The starting design is an 83-residue minibinder that lays two helices against an ABM domain-containing protein from Bacillaceae.

Target sequence: MIIEKAYFVIHEGLETEFEKAFSEAVELIAATNGYQHYTLTKSIEAERKYMIFIEWDSLAAHTEGFMNSQRFEQFTKKMDPYLEHVEMEHLVQIHSDK

Starting design: SQLEVLERTMREFEQAMENFPRFRPERKAQAAKEAKAAGGGKGAKIAKAAKEADEADDRFMNMLKNLYGQLKDRYEEAKRQQQ

Here is the predicted structure of the unmutated complex.
Amino acid sequence: MIIEKAYFVIHEGLETEFEKAFSEAVELIAATNGYQHYTLTKSIEAERKYMIFIEWDSLAAHTEGFMNSQRFEQFTKKMDPYLEHVEMEHLVQIHSDK
Amino acid sequence: SQLEVLERTMREFEQAMENFPRFRPERKAQAAKEAKAAGGGKGAKIAKAAKEADEADDRFMNMLKNLYGQLKDRYEEAKRQQQ
């Protein structure tokens, strides 16, 4: 299992609209073979900063399965109007109490 | 390994950046054909939508380049750590 972490900075004043748009657009991600789960979080300390955590069966499910599909293009185009800055990395889970 | 993961992910972004532009000429030609066939005000609306879609395609390419650049920076940093 791989965790994709995406860090978004949202344009001023668009946070609520982004949250709604993300809830609709995430279906494009969820339609991908190897998708498991998502969590959208918003920073308490920093305005307009979000982290999205997506669990994938493998790195290839995210990169080869989702990113090479039209769903990635569609998702990115839906999110682009809200995004001031984007960063992404892949994580492995080392420990969990579940 | 860190370098292996970065190299694999970079290859997928490189393929996306190469493959995505290959579809743009066909999509643009189809939109131009539909605008011409519709004519008048309807044709003008189709042409405007096609221009906006082409601009969205440009922004998508810029997003791919940005994420690829971040991966490349991490790759170069990881190589420095091994030296």
């Amino acid at each position: 299992m791989i965790i994709e972490k995406a860090y978004f900075v949202i344009h001023e004043g668009l946070e609520t609209e982004f949250e709604k748009a993300f809830s609709e657009a995430v279906e494009l991600i969820a339609a991908t073979n190897g998708y498991q789960h998502y969590t959208l979080t918003k920073s308490i300390e920093a305005e307009r900063k979000y982290m999205i955590f997506i669990e994938w069966d493998s790195l290839a499910a995210h990169t080869e399965g989702f990113m090479n599909s039209q769903r990635f293009e569609q998702f990115t185009k839906k999110m682009d109007p809200y995004l001031e800055h984007v960063e992404m990395e892949h994580l492995v889970q080392i420990h969990s109490d579940k | 390994s860190q370098l292996e993961v970065l190299e694999r992910t970079m290859r997928e972004f490189e393929q996306a950046m190469e493959n995505f532009p290959r579809f743009r000429p066909e999509r643009k030609a189809q939109a131009a054909k539909e605008a011409k066939a519709a004519g008048g005000g309807k044709g003008a609306k189709i042409a405007k939508a096609a221009k906006e879609a082409d601009e969205a395609d440009d922004r998508f390419m810029n997003m791919l380049k940005n994420l690829y650049g971040q991966l490349k920076d991490r790759y170069e940093e990881a190589k420095r750590q091994q030296q």

All structures and outcomes here are computed, and no experiment supports the predictions about binding.

The binder's first helix follows the target's helical surface. V5 rests against target L59, R8 forms a salt bridge with target E64, and E12 lies beside that same glutamate while hydrogen-bonding to target N68. F13 meets target M67 and M88, and both F20 and R27 reach target E73.

On the second helix, D57 and R59 pair with target K77 and D80. F60, M63 and L64 cover the patch around target F72, T76 and V86, while binder Q70 and R74 hydrogen-bond to the backbone of a target strand at V86 and M88.

## Step 1: position 23

F23→L improves predicted binding and is carried forward. Neither side chain makes a lasting contact with the target from this spot on the first helix, so the contacts do not explain the gain.

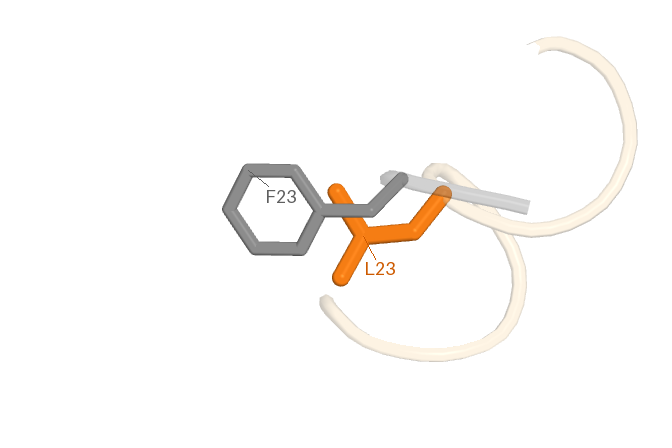
F23→L, with the old side chain gray and the new one orange; target residues, blue in the close-ups, are too distant to appear here. In every panel, a dashed line is a polar contact in that particular model; a bond that most other predictions lack is treated as absent in the text.

## Step 2: position 13

With F13→V, the design is far less likely to bind, by the model, and F13 stays. Its ring lies against target M67 and M88, whose flexible, sulfur-containing side chains suit an aromatic partner. The short, branched valine may fill that space poorly, but the variant cannot be placed reliably on the target, so its contacts are unknown.

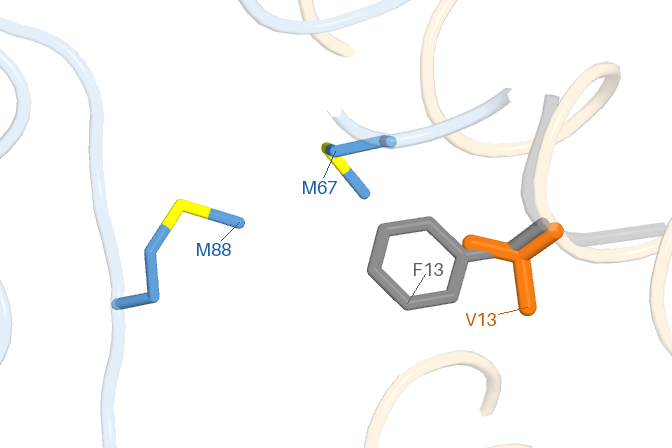
F13→V laid onto the earlier design's pose, beside target M67 and M88.

## Step 3: position 71

L71→H is predicted to be beneficial and joins the best design so far. The leucine has no persistent partner, whereas histidine lies against target M88 and hydrogen-bonds to its backbone. An exposed strand offers polar backbone groups that leucine cannot satisfy, which probably accounts for the gain. Elsewhere, binder T9 picks up target H90, and binder A56 leaves target K77.

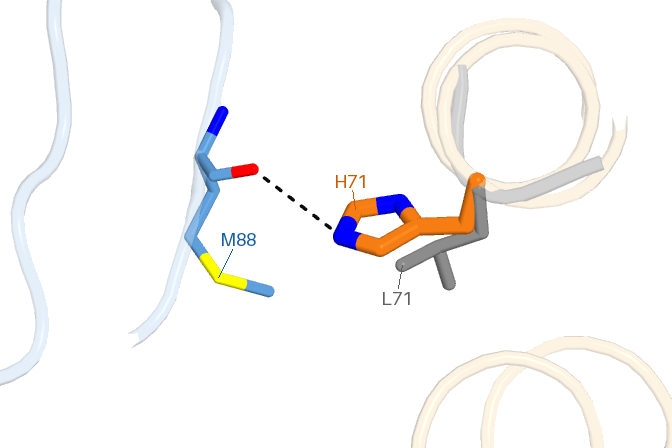
L71→H next to target M88.

## Step 4: position 12

The modelled interface improves with E12→G, which is kept. The glutamate sits against target T63, E64 and M67, while glycine only grazes target T63, M67 and N68. Removing an acid beside E64 may relieve repulsion, and the lost bulk may let the first helix settle. In keeping with that, binder T9 and Q15 gain hydrogen bonds to target H90 and N68, respectively.

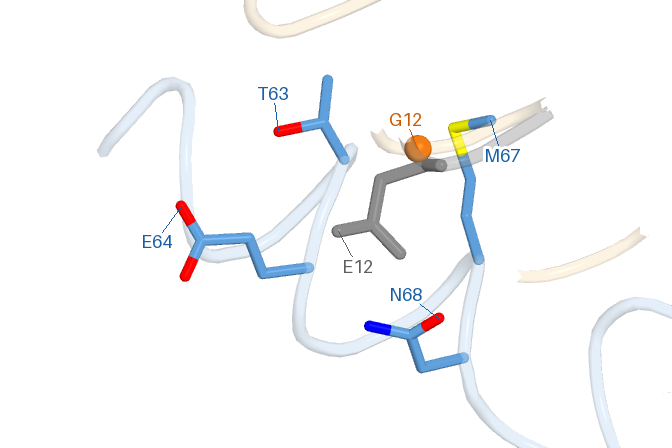
E12→G among target T63, E64, M67 and N68.

## Step 5: positions 9 and 12

T9→N + G12→I sharply reduces predicted binding, and neither mutation is retained. Asparagine loses the threonine's hydrogen bond to target H90, making only faint contact there and with target T63. Isoleucine does sit against target T63 and M67, but binder Q15 loses its bond to target N68 and binder L67 leaves target V86. Renewed bulk at 12 may displace the helix, though the two mutations cannot be judged separately.

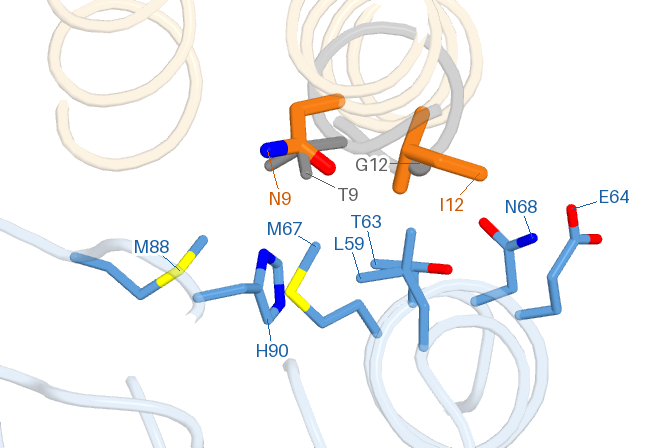
T9→N + G12→I, with target residues including T63, M67, N68 and H90.

## Step 6: position 13

F13→A is predicted to be deleterious and is dropped. Alanine scarcely reaches target M67 and loses target M88, presumably leaving the methionines poorly covered. Contacts shift along both helices, with new hydrogen bonds to target N68 and M88 failing to compensate. The penalty is smaller than valine's in an earlier background, so size alone is unlikely to explain this position.

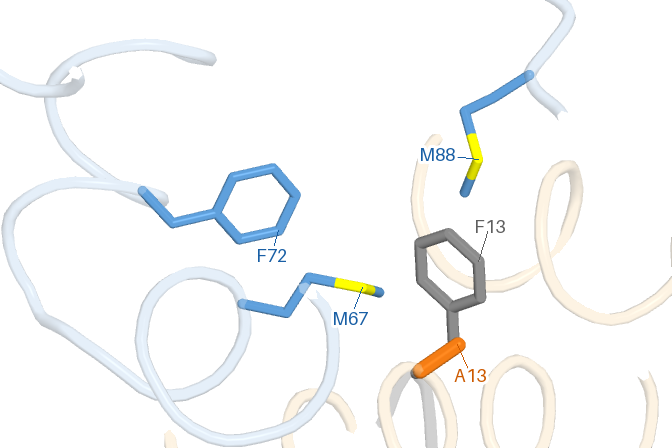
F13→A facing target M67, F72 and M88.

## Step 7: positions 71 and 74

Predicted binding is essentially unchanged by H71→T + R74→K, so H71 and R74 remain. Threonine gives up the histidine's contacts with target M88, while lysine preserves the arginine's hydrogen bond to the M88 backbone. This qualifies step 3: the histidine's bond appears dispensable in this pairing, and some of that earlier gain may have come from replacing leucine with a polar residue.

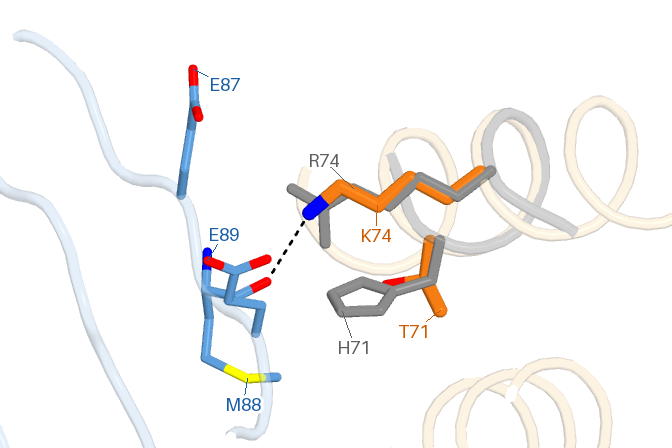
H71→T + R74→K alongside target E87, M88 and E89.

## Step 8: position 8

R8→Q is predicted to be neutral and is not adopted. Glutamine still leans on target L59 and exchanges the salt bridge to target E64 for hydrogen bonds to target T63 and E64. A polar side chain with enough reach seems to serve about as well as a charged one.

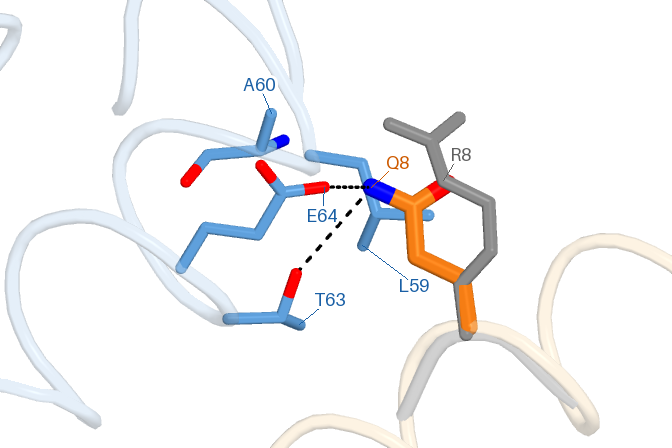
R8→Q near target L59, A60, T63 and E64.

## Step 9: positions 63 and 70

The modelled interface deteriorates greatly with M63→V + Q70→K, and both are discarded. Methionine spans target T76, D80 and V86, whereas valine reaches only T76. Lysine loses the glutamine's hydrogen bond to the target V86 backbone and merely brushes target H85 and E87. Binder F13 gains target F72, but the second helix loses two links to the strand. Either mutation, or their combination, could be responsible.

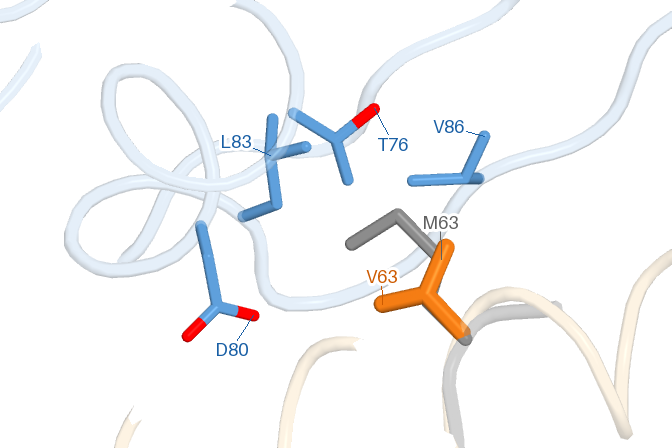
M63→V with target T76, D80, L83 and V86.

## Step 10: positions 20 and 21

F20→L + P21→K makes the design more likely to bind, by the model, and both enter the best design so far. Phenylalanine lies against target E73 and K77, leucine only skims E73, and neither residue at 21 holds a target contact.

The gains appear nearby on the first helix: Q15 settles against target N68, A16 meets target F72, and N19 hydrogen-bonds to the N68 backbone. Proline lacks the amide hydrogen used in helical bonding, so replacing it may relax the helix, while a smaller residue at 20 may allow a closer approach. Neither effect is isolated.

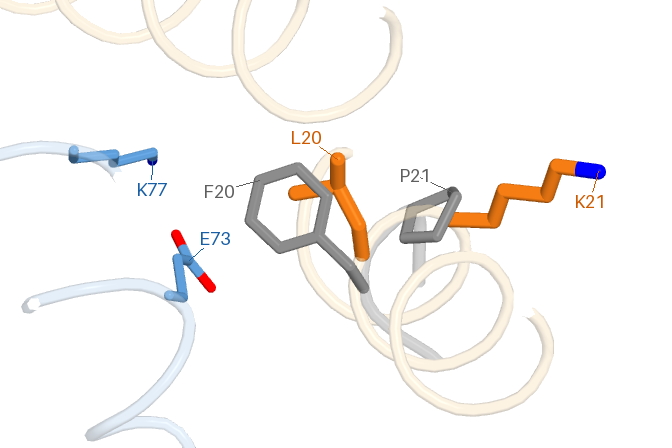
F20→L + P21→K with target E73 and K77.

## Step 11: position 60

F60→N reduces predicted binding, so phenylalanine stays. Its ring spreads across target F72, E73, T76 and K77, where an aromatic neighbour and the carbon portions of polar side chains offer a nonpolar surface. Asparagine hydrogen-bonds to T76 and still meets K77, but apparently cannot replace that coverage. Binder N19 also loses its backbone bond to target N68, and binder R59 and M63 lose packing against target D80 and V86.

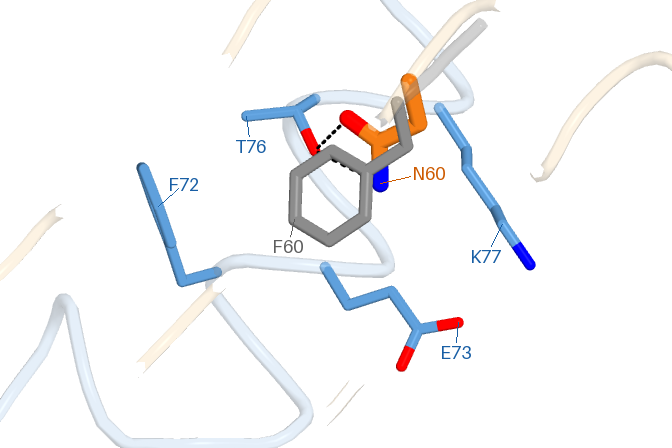
F60→N against target F72, E73, T76 and K77.

## Step 12: position 63

M63→L leaves predicted binding about the same, and methionine is retained. Leucine gives up target D80 but still bridges target T76 and V86. The contact with D80 therefore looks expendable at this position.

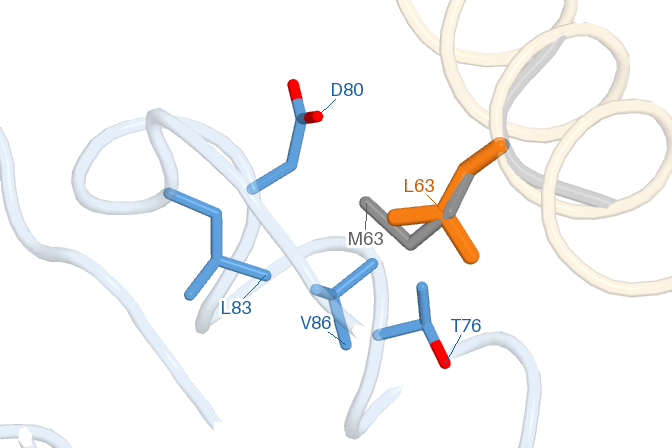
M63→L beside target T76, D80, L83 and V86.

## Step 13: position 67

L67→E is predicted to be neutral and is not carried forward. Leucine lies against target V86 and E87, while glutamate keeps only V86, probably through its carbon stem. Binder M63 also leaves target V86, and binder Q70 leaves target E87. The site accepts an acid despite the target's neighbouring glutamate, perhaps because the charged tip can face solvent.

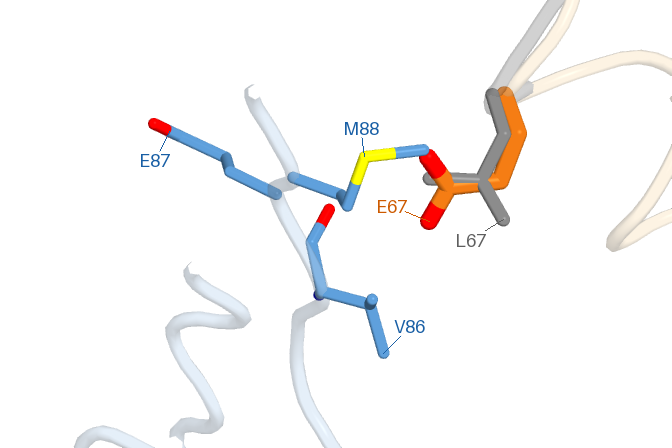
L67→E along target V86, E87 and M88.

## Step 14: position 13

With F13→I, the modelled interface holds about level, and F13 remains. Isoleucine keeps target M67 but not M88, and binder M63 and L67 both lose target V86. An aromatic ring thus seems optional if the replacement has enough hydrophobic bulk. Isoleucine branches near the backbone just as valine does, so branching alone cannot explain step 2.

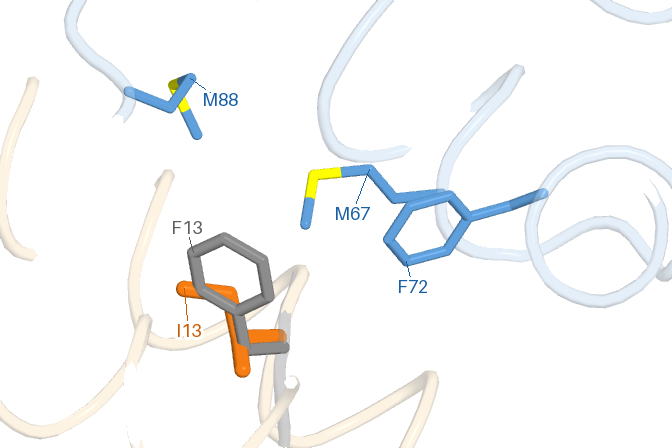
F13→I near target M67, F72 and M88.

## Step 15: position 57

D57→L makes the design less likely to bind, by the model, and is set aside. Aspartate forms a salt bridge with target K77 while sitting near the like charge of target E73. Leucine removes both interactions and hardly reaches E73. Among other shifts, binder F60 loses target K77 and binder N19 loses its bond to the target N68 backbone. The salt bridge is probably worth more than the repulsion costs, and may hold K77 against the ring.

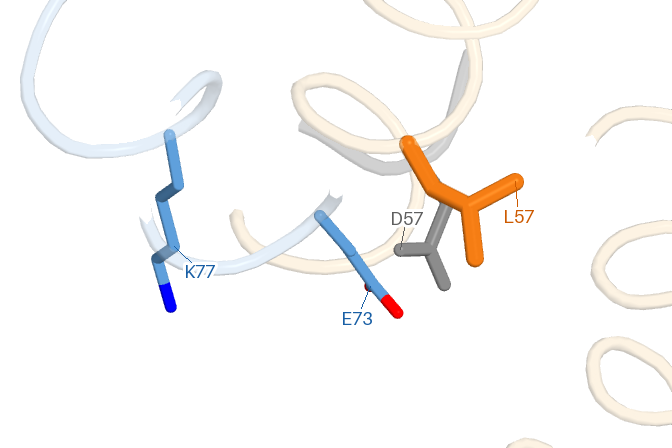
D57→L with target E73 and K77.

## Step 16: position 20

Predicted binding is unchanged overall by L20→H, so leucine stays. Histidine turns a glancing contact with target E73 into a fuller one with a hydrogen bond. Meanwhile, target F72 gains binder F13 but loses binder F60, and binder M63 reaches target L83. These shifts may cancel, or the new bond may do little more than replace one to water.

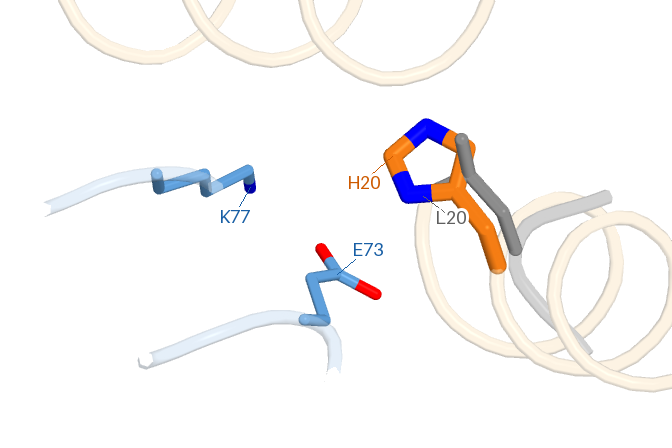
L20→H beside target E73 and K77.

## Step 17: position 63

M63→Q is predicted to be neutral, leaving the best design so far as it is. Glutamine retains target V86 while giving up target T76 and D80, and binder F13 gains target F72. Methionine, leucine and glutamine can all reach V86, whereas valine does not, which suggests that length matters more here than strict hydrophobicity.

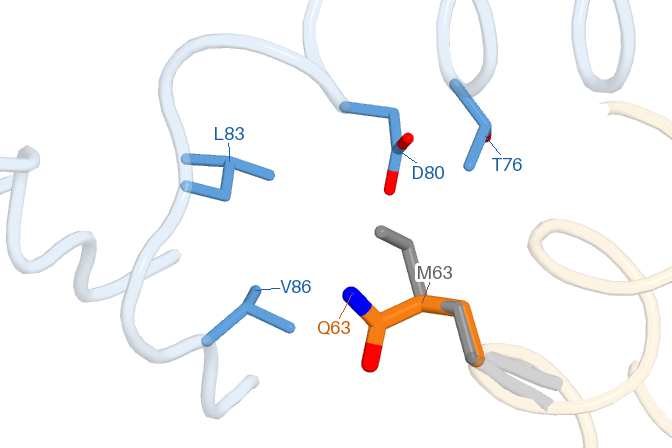
M63→Q among target T76, D80, L83 and V86.

## Step 18: positions 23 and 67

L23→V + L67→K is predicted to be strongly deleterious, and both leucines stay. L23 has only marginal contact with target Q70 and E73, while L67 rests against target V86 and E87. The variant has no dependable placement, so there are no new contacts to interpret. Lysine might look suited to E87, and valine is a poor helix former, but the loss cannot be assigned to either mutation.

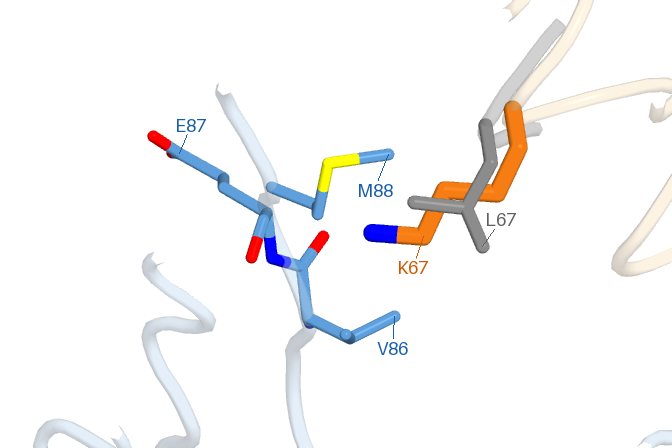
L67→K laid onto the earlier design's pose, with target V86, E87 and M88.

## Step 19: position 70

Binder Q70→K on its own leaves predicted binding about the same and is not adopted. Lysine keeps the hydrogen bond to the target V86 backbone, though it no longer lies against target E87, and binder M63 loses V86. This points to M63→V, alone or together with the lysine, as the likely problem in step 9, with the caveat that positions 20 and 21 have since changed.

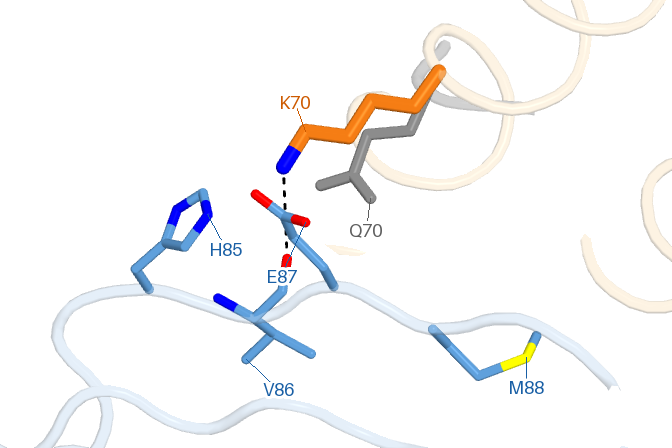
Binder Q70→K beside target H85, V86, E87 and M88.

## The resulting design and its interface

The best design overall carries E12→G + F20→L + P21→K + F23→L + L71→H. By the model, it is far more likely to bind than the starting design, and its interface is predicted with confidence.

Final design: SQLEVLERTMRGFEQAMENLKRLRPERKAQAAKEAKAAGGGKGAKIAKAAKEADEADDRFMNMLKNLYGQHKDRYEEAKRQQQ

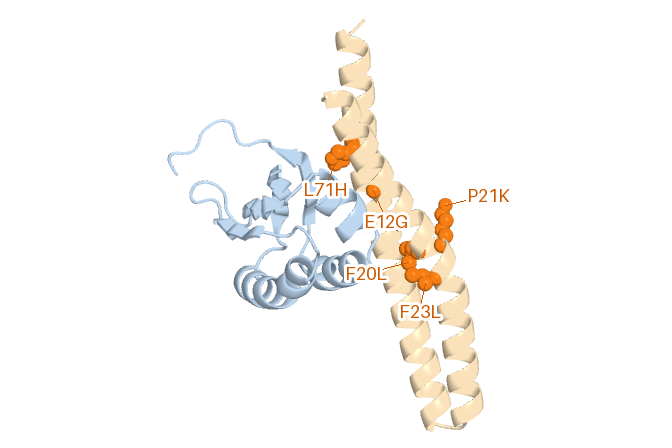
The whole final complex, with the target pale blue, the binder pale orange and the side chains that differ from the start as orange spheres.

The predictions favor substantial hydrophobic side chains at two binder positions: phenylalanine or isoleucine at 13, against target M67, and phenylalanine at 60, across target F72 to K77. Binder 63 appears to need reach, which methionine, leucine or glutamine supplies. Along the target strand, the model favors polar residues able to bond to backbone: glutamine or lysine at binder 70, histidine at 71 and arginine at 74, with threonine and lysine tolerated together at the last two. Binder 67 accepts leucine or glutamate, and aspartate at 57 is favored opposite target K77.

On the first helix, the predictions favor arginine or glutamine at 8, threonine at 9 with glycine at 12, and leucine or histidine at 20 with lysine at 21. Leucine is preferred to phenylalanine at 23, for no visible reason. They argue against glutamate at 12, small residues at 13, asparagine at 60 and a hydrophobic replacement for D57, and strongly against the pairs T9→N + G12→I, M63→V + Q70→K and L23→V + L67→K.